Side-chain swaps in a nanobody against a DUF469 domain-containing protein

Target, a DUF469 domain-containing protein (possibly just one domain of it): MATNRSRRLRKKLHIDEFQELGFSVAWRFPEGTSEEQIDQTVDAFINEVIEPNKLAFDGSGYLVWEGLICKQEIGKCTEEHQATVRSWLEGRGFEDVRISELFDVWWD

Starting nanobody (VHH): QLQLVESGGGLVQAGGSLRLSCTASGSGSLMGWFRQGPGKEREFVAVISSSGTITYYVDSVKGRFTISRDNAKNTLYLQMNSLKSEDTAVYYCAARESIFSSEKYWGKGTRVTVSS

Predicted complex (target, then binder):
């Protein structure tokens, strides 16, 4: 009840007028993976997935990586973006790929 | 539970500058600033990603406000320049503890008053 009212009020605010959907991704490298191999894989991820789709990626890690993915400009990520990211990572052999639901970057 | 404490609010003349700080009790992921003016609803101001590479601003503050963070100190900043009377508000720090959680944590706010 209170949640539904809050969503209604938020849609009347300036914040609700410009939704920015993004999602989170996590994966891990096997033990013993070198820093060079990690850097090369992340660079490939950026060059082959992130940039061609006009996305931005803010991630970090050593063996375990986590990051936020959103559009380079104001806009909404889509389920197709989530699928592309998952497919690329799984295609590189990562087994424990986690991808969040789409969420508004500045919503609760 | 992530705890957030804002500071740096005060009284400032229009055209002036002020820097807000928000210290977190631990690592935050997505962090941001919101504000609530007198008699108004809370509105989004700015947000910054974990490493600081992605930022968004509400149009009314673009070019005047800069969001930044120092992860070594678990501290979020808002540099406010060219302040206007309409910037008068209580400013709230907000954060998500994990980029996989929808839960937000809020500070208690710091008051900024811009006088002519």
């Amino acid at each position: 009840m209170a949640t539904n009212r809050s969503r209604r009020l938020r849609k009347k605010l300036h914040i609700d007028e410009f939704q920015e959907l993004g999602f989170s991704v996590a994966w891990r490298f096997p033990e013993g993976t070198s820093e060079e191999q990690i850097d090369q894989t992340v660079d490939a991820f950026i060059n082959e997935v992130i940039e061609p789709n006009k996305l931005a990626f803010d991630g970090s890690g050593y063996l375990v990586w986590e990051g936020l993915i959103c559009k380079q400009e104001i806009g909404k990520c889509t389920e197709e973006h989530q699928a592309t990211v998952r497919s690329w990572l799984e295609g590189r052999g990562f087994e424990d790929v986690r991808i969040s639901e789409l969420f508004d970057v500045w919503w609760d | 539970q992530l705890q957030l404490v804002e500071s740096g609010g005060g009284l400032v003349q229009a055209g002036g500058s002020l820097r807000l700080s928000c210290t977190a009790s631990g690592s935050g992921s997505l962090m941001g600033w919101f504000r609530q003016g007198p008699g108004k609803e809370r509105e989004f101001v700015a947000v910054i990603s974990s490493s600081g590479t992605i930022t968004y601003y509400v149009d009314s503050v673009k070019g005047r406000f800069t969001i930044s963070r120092d992860n070594a100190k678990n501290t979020l900043y808002l540099q406010m320049n060219s302040l206007k009377s309409e910037d008068t508000a209580v400013y709230y720090c907000a954060a998500r503890e994990s980029i996989f959680s929808s839960e937000k944590y809020w500070g208690k706010g710091t008051r900024v008053t811009v006088s002519s």

The site is a set of target strands, including S24–A26, A56–S60 and E66–L68, plus nearby loops and the aromatic-rich tail from F103 to D108. Acidic D58 and E66 sit among small and hydrophobic residues on the strands. Numbering is sequential along each chain and follows no antibody scheme. Every structure and outcome here is computed, and none comes from a binding experiment.

1. The first round is L30F/F100H. Binder L30 rests on target V105, while binder F100 lies across target S24, V25, A26, R98 and S100. The pair is predicted to weaken binding severely, so the starting design remains the baseline. No reliable pose emerges, and the loss cannot be assigned to either swap.

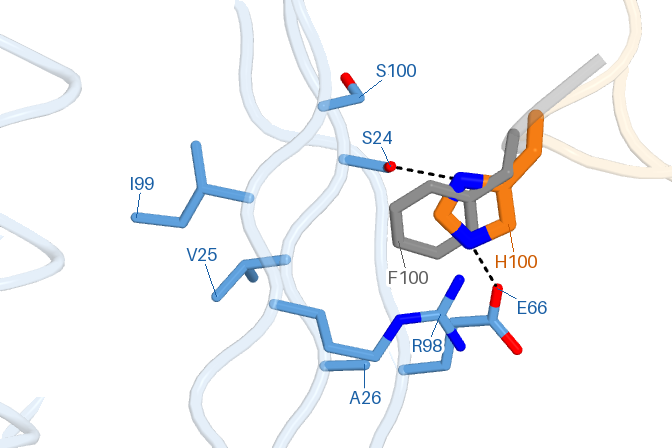
F100H, with the old side chain gray, the new one orange, and target residues including S24, V25, A26 and R98 blue. Dashes in these pictures mark polar contacts in a single prediction; the text goes by what most predictions agree on, which may be fewer bonds.

2. Next is R96K/S102F. Binder R96 leans on target F103, and binder S102 has no lasting contact. The calculation strongly disfavors this combination. The nanobody cannot be placed with confidence, leaving no contacts to show which swap is responsible.

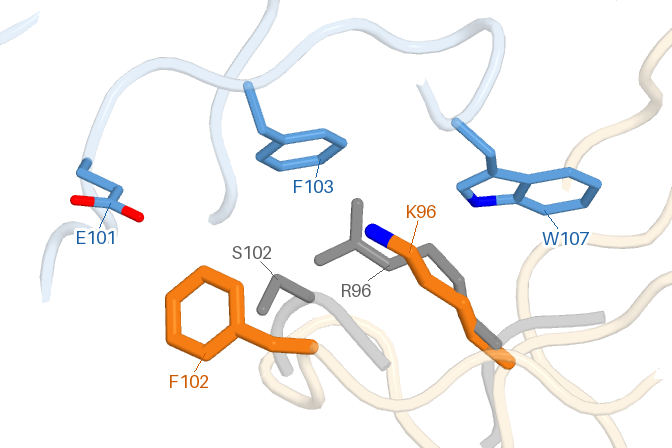
R96K/S102F near target E101, F103 and W107.

3. F100Y/K104F changes both the binder ring over target S24–A26 and the lysine that forms a salt bridge with target D108. Predicted binding is much weaker, and the pose is uncertain. Phenylalanine cannot keep a salt bridge, but this round cannot separate that cost from the tyrosine's effect.

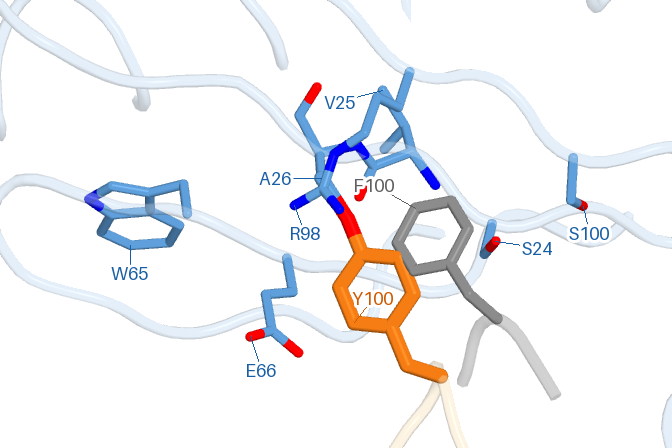
F100Y beside target S24, V25, A26, W65 and E66.

4. Now F100Y is made alone, adding a hydroxyl to the ring that touches target S24–A26, R98 and S100. This is predicted to be very harmful even with binder K104 intact. There is no dependable pose to inspect, but the patch may lack room or a hydrogen-bond partner for the hydroxyl.

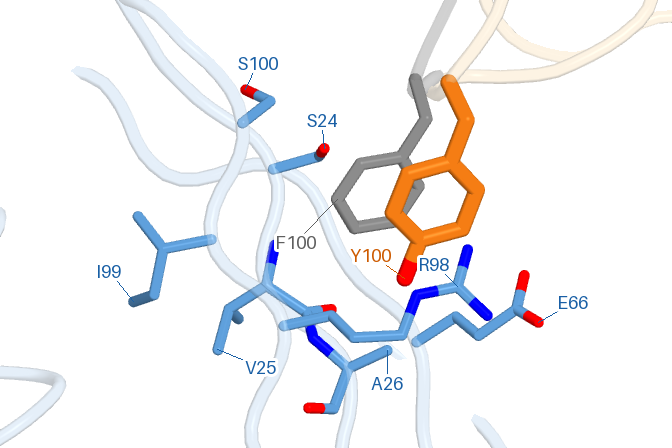
F100Y among target S24, V25, A26, R98, I99 and S100.

5. F100P puts proline in place of the phenylalanine covering that same patch. The swap is predicted to diminish binding sharply, and no convincing complex forms. Proline probably covers too little surface, and it may also distort the loop's backbone.

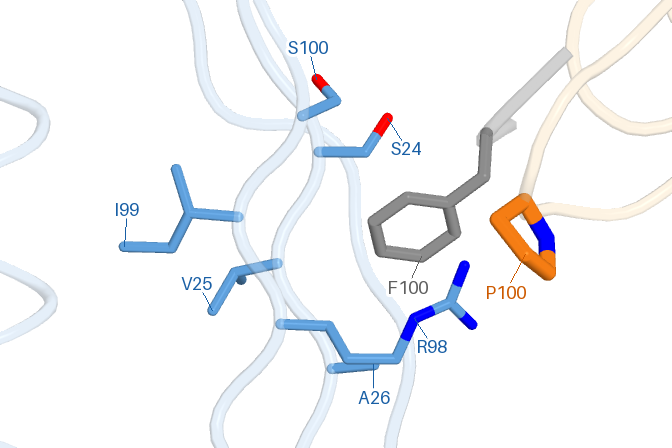
F100P laid onto the earlier design's pose, by target S24, V25, A26 and R98.

6. L30V shortens the binder leucine that touches target V105. Predicted binding is weaker, so the baseline is still the starting design. With the pose unresolved, one can only infer that leucine's reach suits this hydrophobic contact better than valine's.

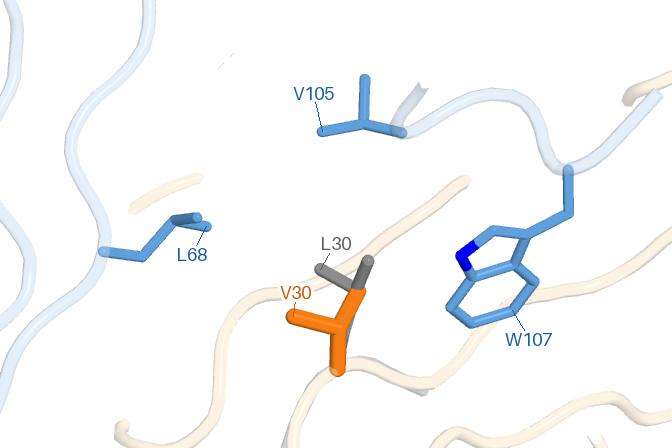
L30V near target L68, V105 and W107.

7. In I54L/I99H, the first isoleucine sits against target A56, D58 and C70. The second touches target S24, E66 and G67, with a backbone hydrogen bond to S24. The pair is predicted to be harmless but offers no clear gain, and is not kept. Binder L54 loses target C70, while H99 retains only the S24 bond and G67 contact. Binder L30 and R96 both pick up target W107, which may offset those losses.

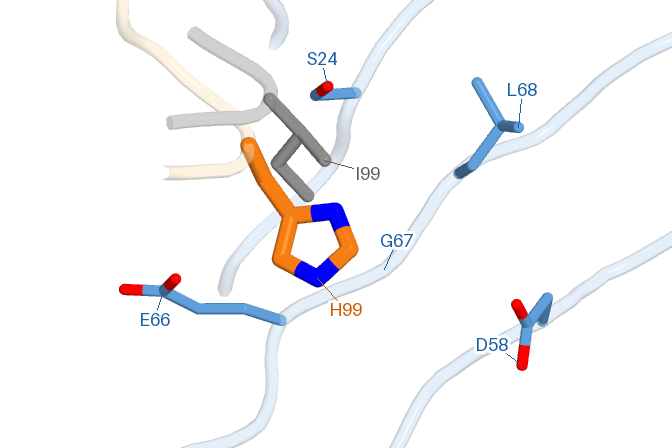
I99H beside target S24, E66 and G67.

8. R96K/I99Y replaces the binder arginine on target F103 and the isoleucine on target S24, E66 and G67. Together they are predicted to strengthen binding, and both enter the baseline. Binder K96 and L30 now rest on target W107. Y99 lies along target E66, G67 and L68, makes backbone hydrogen bonds to S24 and E66, and also hydrogen-bonds to D58. A ring with a polar tip plausibly suits this flat strand surface beside an acid, though this round alone cannot divide the credit.

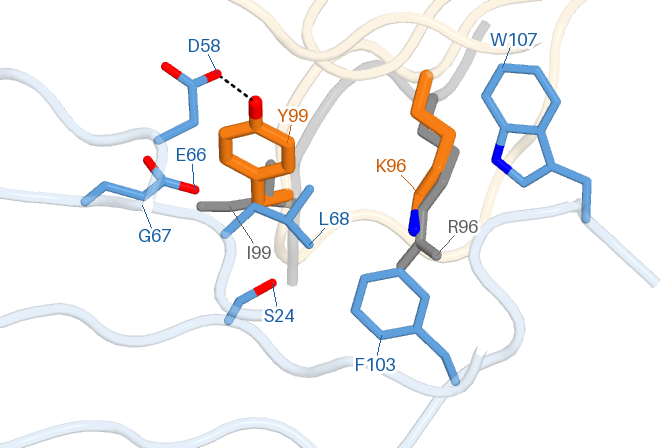
R96K/I99Y with target D58, E66, L68, F103 and W107.

9. Y99F removes the hydroxyl from the binder tyrosine that bonds to target D58. Binding is predicted to weaken greatly, and tyrosine stays. F99 still covers target E66–L68 but loses the D58 bond and the backbone bond to E66. Binder F100 also slips off target E66. A new bond from binder S50 to target D58 does not compensate, suggesting that the hydroxyl anchors the loop.

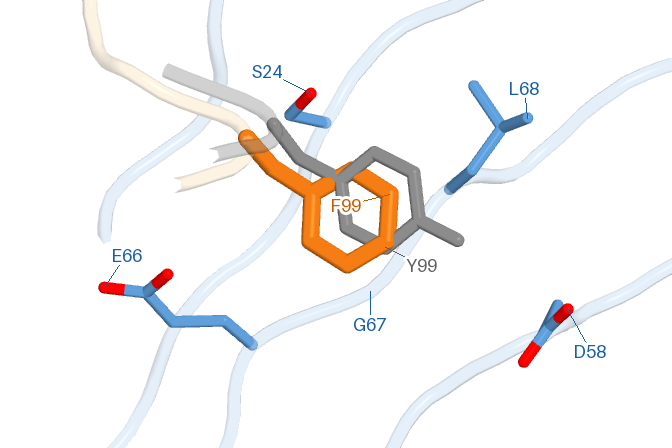
Y99F next to target D58, E66, G67 and L68.

10. S50R alters a binder serine whose contact is a backbone hydrogen bond to target D58. The calculation favors it, and R50 is carried forward. Arginine keeps that bond and adds a hydrogen bond to target S60 and a salt bridge with target E66. Binder F100 also gains contact with target I99. The likely benefit is a positive side chain long enough to reach an acid that serine cannot.

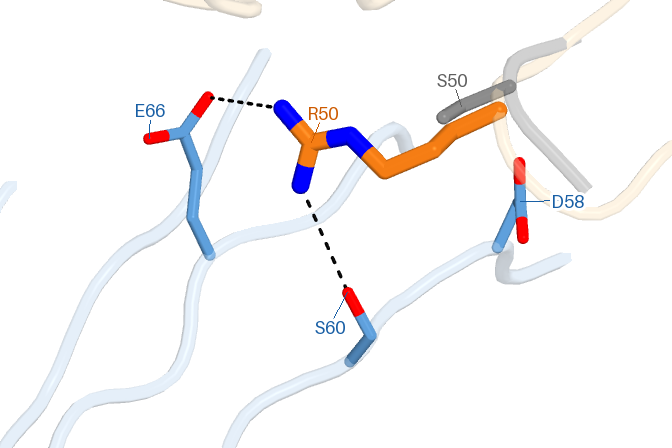
S50R with target D58, S60 and E66.

11. With R50 in place, Y99F again changes the binder residue that covers target E66–L68 and bonds to D58. It is predicted to be very harmful here too, and is dropped. The ring contacts survive, but its bonds to target D58 and E66 go. So do binder R50's salt bridge and binder L30's contact with target W107, so the tyrosine appears to support interactions beyond its own.

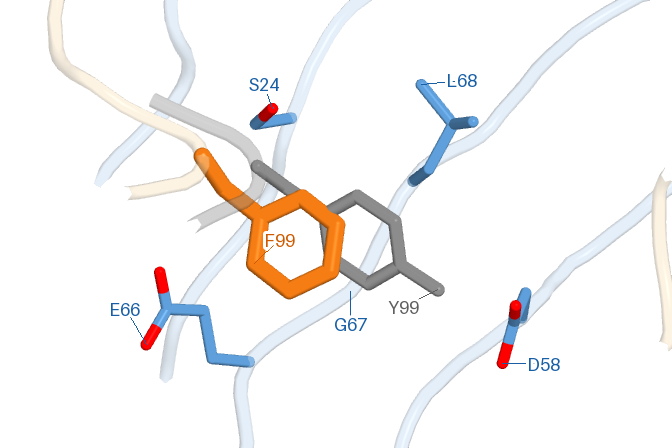
Y99F among target S24, D58, E66 and L68.

12. S49E/F100D introduces acids at binder S49, which hydrogen-bonds to target D58, and binder F100, whose patch includes target V25, A26 and E66. Predicted binding is far weaker, with no trustworthy pose, and the baseline holds. Repulsion from target D58 and E66 is plausible, as is the cost of losing the ring, but neither swap is isolated.

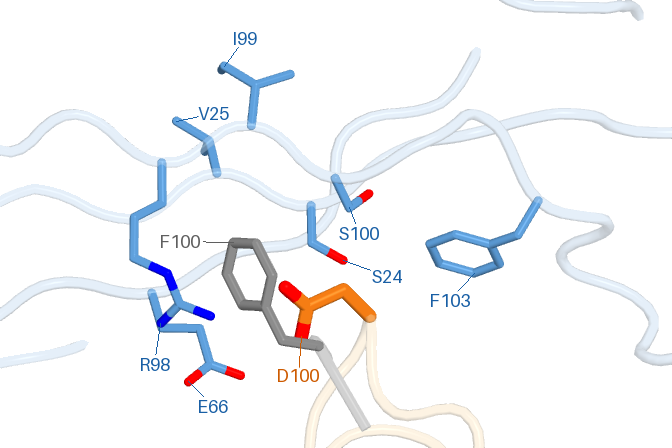
F100D laid onto the earlier design's pose, near target S24, V25, E66 and R98.

13. S51L replaces a binder serine that bonds to target D58 through both backbone and side chain. It is predicted to boost binding and joins the baseline. L51 keeps the backbone bond and rests against D58. Binder G52 and T53 gain their own backbone bonds to that aspartate, with T53 also pressing against it, although binder F100 loses target I99. Giving up the serine's bond may let the whole loop settle around D58.

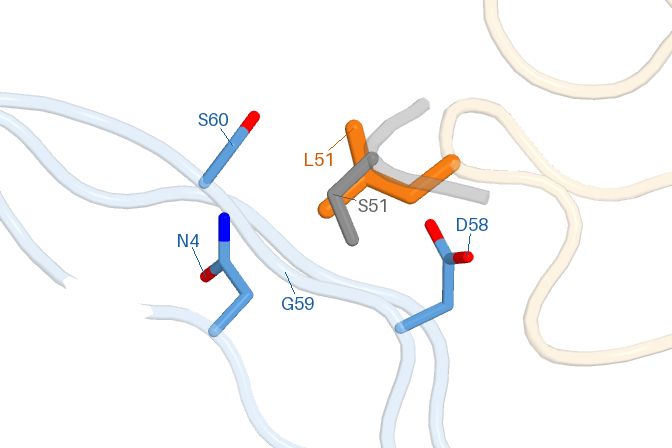
S51L beside target N4, D58, G59 and S60.

14. S102E places a negative charge at a binder position with no persistent target contact. Predicted binding is essentially unchanged, and serine is retained. The glutamate finds no steady partner either, which probably explains the indifference.

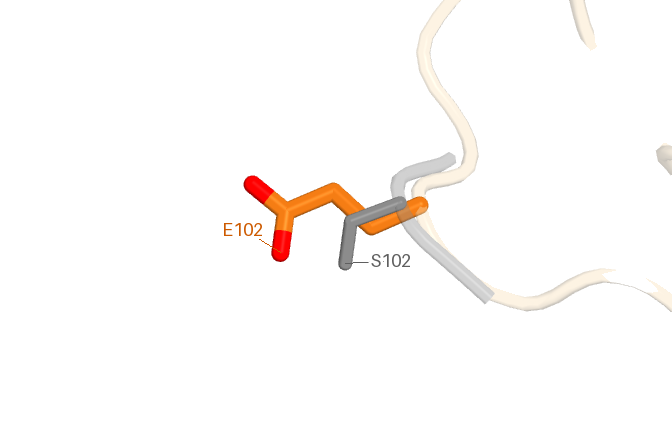
S102E, with no target residue close enough to draw.

15. Y99N substitutes a small amide for the binder ring that spans target E66–L68 and reaches D58. The swap is disfavored by the calculation and set aside. The pose moves, and N99 keeps only the backbone bond to target S24. Polarity seems insufficient without tyrosine's length and flat surface.

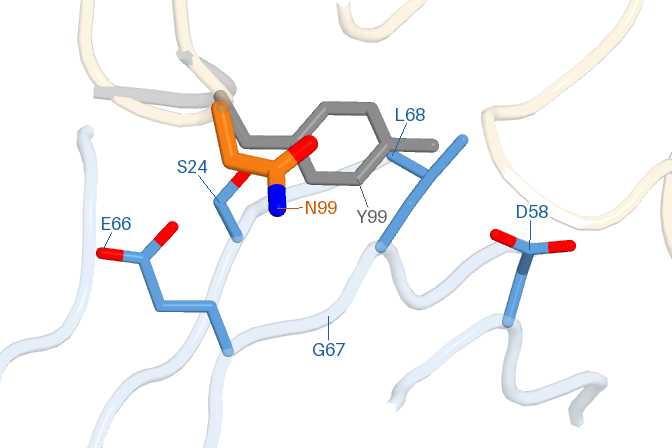
Y99N near target S24, D58, E66 and L68.

16. T53H changes a binder threonine that touches target D58 and bonds to it through backbone and side chain. The effect is predicted to be neutral, so T53 stays. Histidine preserves the backbone bond and packing but loses the side-chain bond, and binder K104 loses a bond to the backbone of target W107. The backbone interaction may be what matters most here.

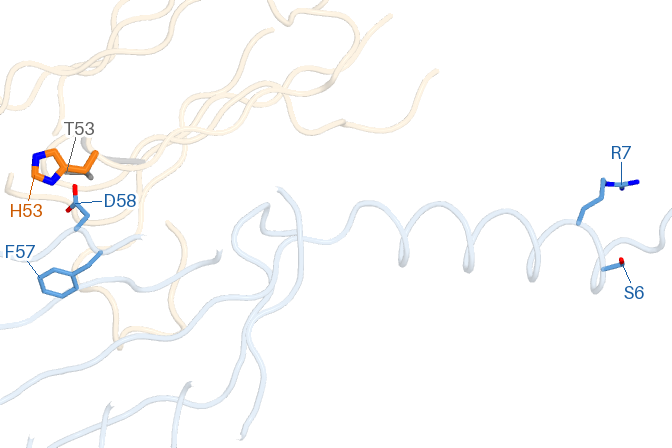
T53H with target S6, R7, F57 and D58.

17. L51K puts lysine where binder leucine lies against target D58 and makes a backbone bond to it. The calculation has no real preference, and leucine remains. K51 makes the same contacts without forming a salt bridge, so its hydrocarbon stem probably stands in for leucine.

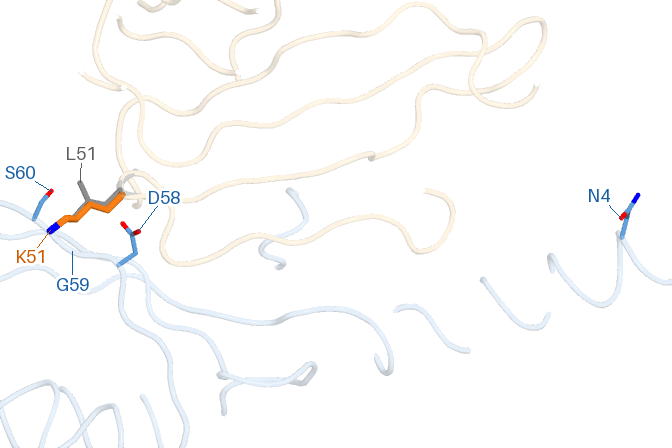
L51K by target N4, D58, G59 and S60.

18. G52K/Y99S changes the binder glycine whose backbone bonds to target D58 and the tyrosine linking target S24, D58 and E66–L68. The pair is predicted to diminish binding greatly and is not kept. In a shifted pose, K52 only grazes D58, while S99 bonds to S24 and E66 but has none of the ring's packing. Both positions lose their bonds to D58, so either could contribute.

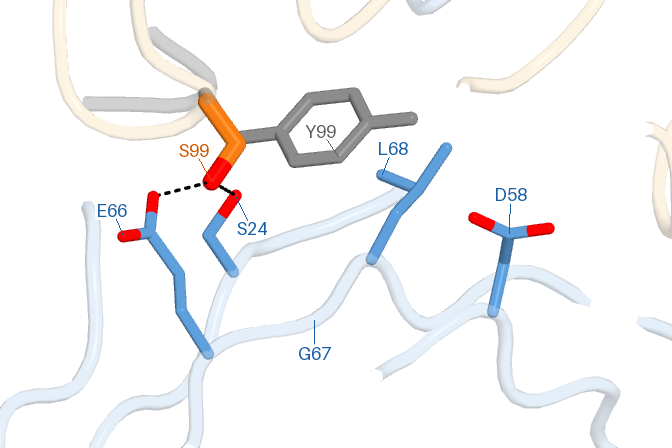
Y99S among target S24, D58, E66, G67 and L68.

The best design carries S50R/S51L/R96K/I99Y. Its predicted binding is much stronger than the starting design's, and its interface is modelled with confidence.

Final sequence: QLQLVESGGGLVQAGGSLRLSCTASGSGSLMGWFRQGPGKEREFVAVISRLGTITYYVDSVKGRFTISRDNAKNTLYLQMNSLKSEDTAVYYCAAKESYFSSEKYWGKGTRVTVSS

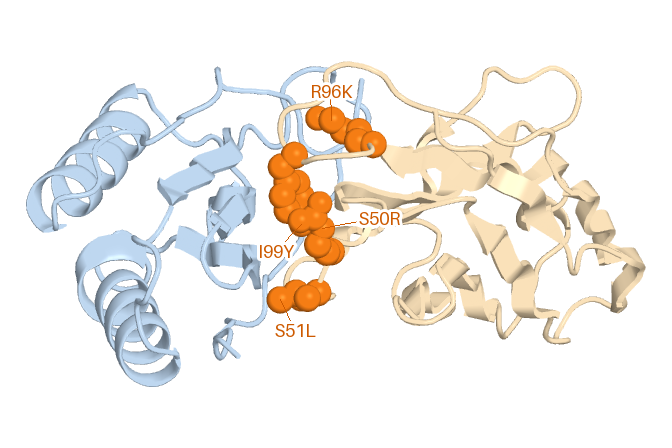
The whole final complex, with the target pale blue, the binder pale orange and the side chains that differ from the start as orange spheres.

The predictions favor a binder that surrounds target D58 with hydrogen bonds, here from the backbone of binder residues 50–53 and the side chains of S49, T53 and Y99. Binder position 99 does best with tyrosine, which supplies both a ring and a hydroxyl. Position 50 benefits from an arginine reaching target E66, and position 51 from a longer aliphatic stretch, as in leucine or lysine. Phenylalanine is preferred at binder 100, over target S24–A26, and leucine at binder 30.

The target's tail provides a largely hydrophobic contact in the final model. Binder L30, F34, V47, A94, K96 and K104 gather around target W107, and binder F44 and Y56 meet target W106, though most of these binder positions are untested.

The calculation tolerates histidine at binder 53 and glutamate at 102 without rewarding either. It argues against phenylalanine or asparagine at 99, tyrosine or proline at 100, and valine at 30. Acids facing target D58 and E66, or a long side chain at binder 52, also look risky, though that evidence comes only from paired swaps.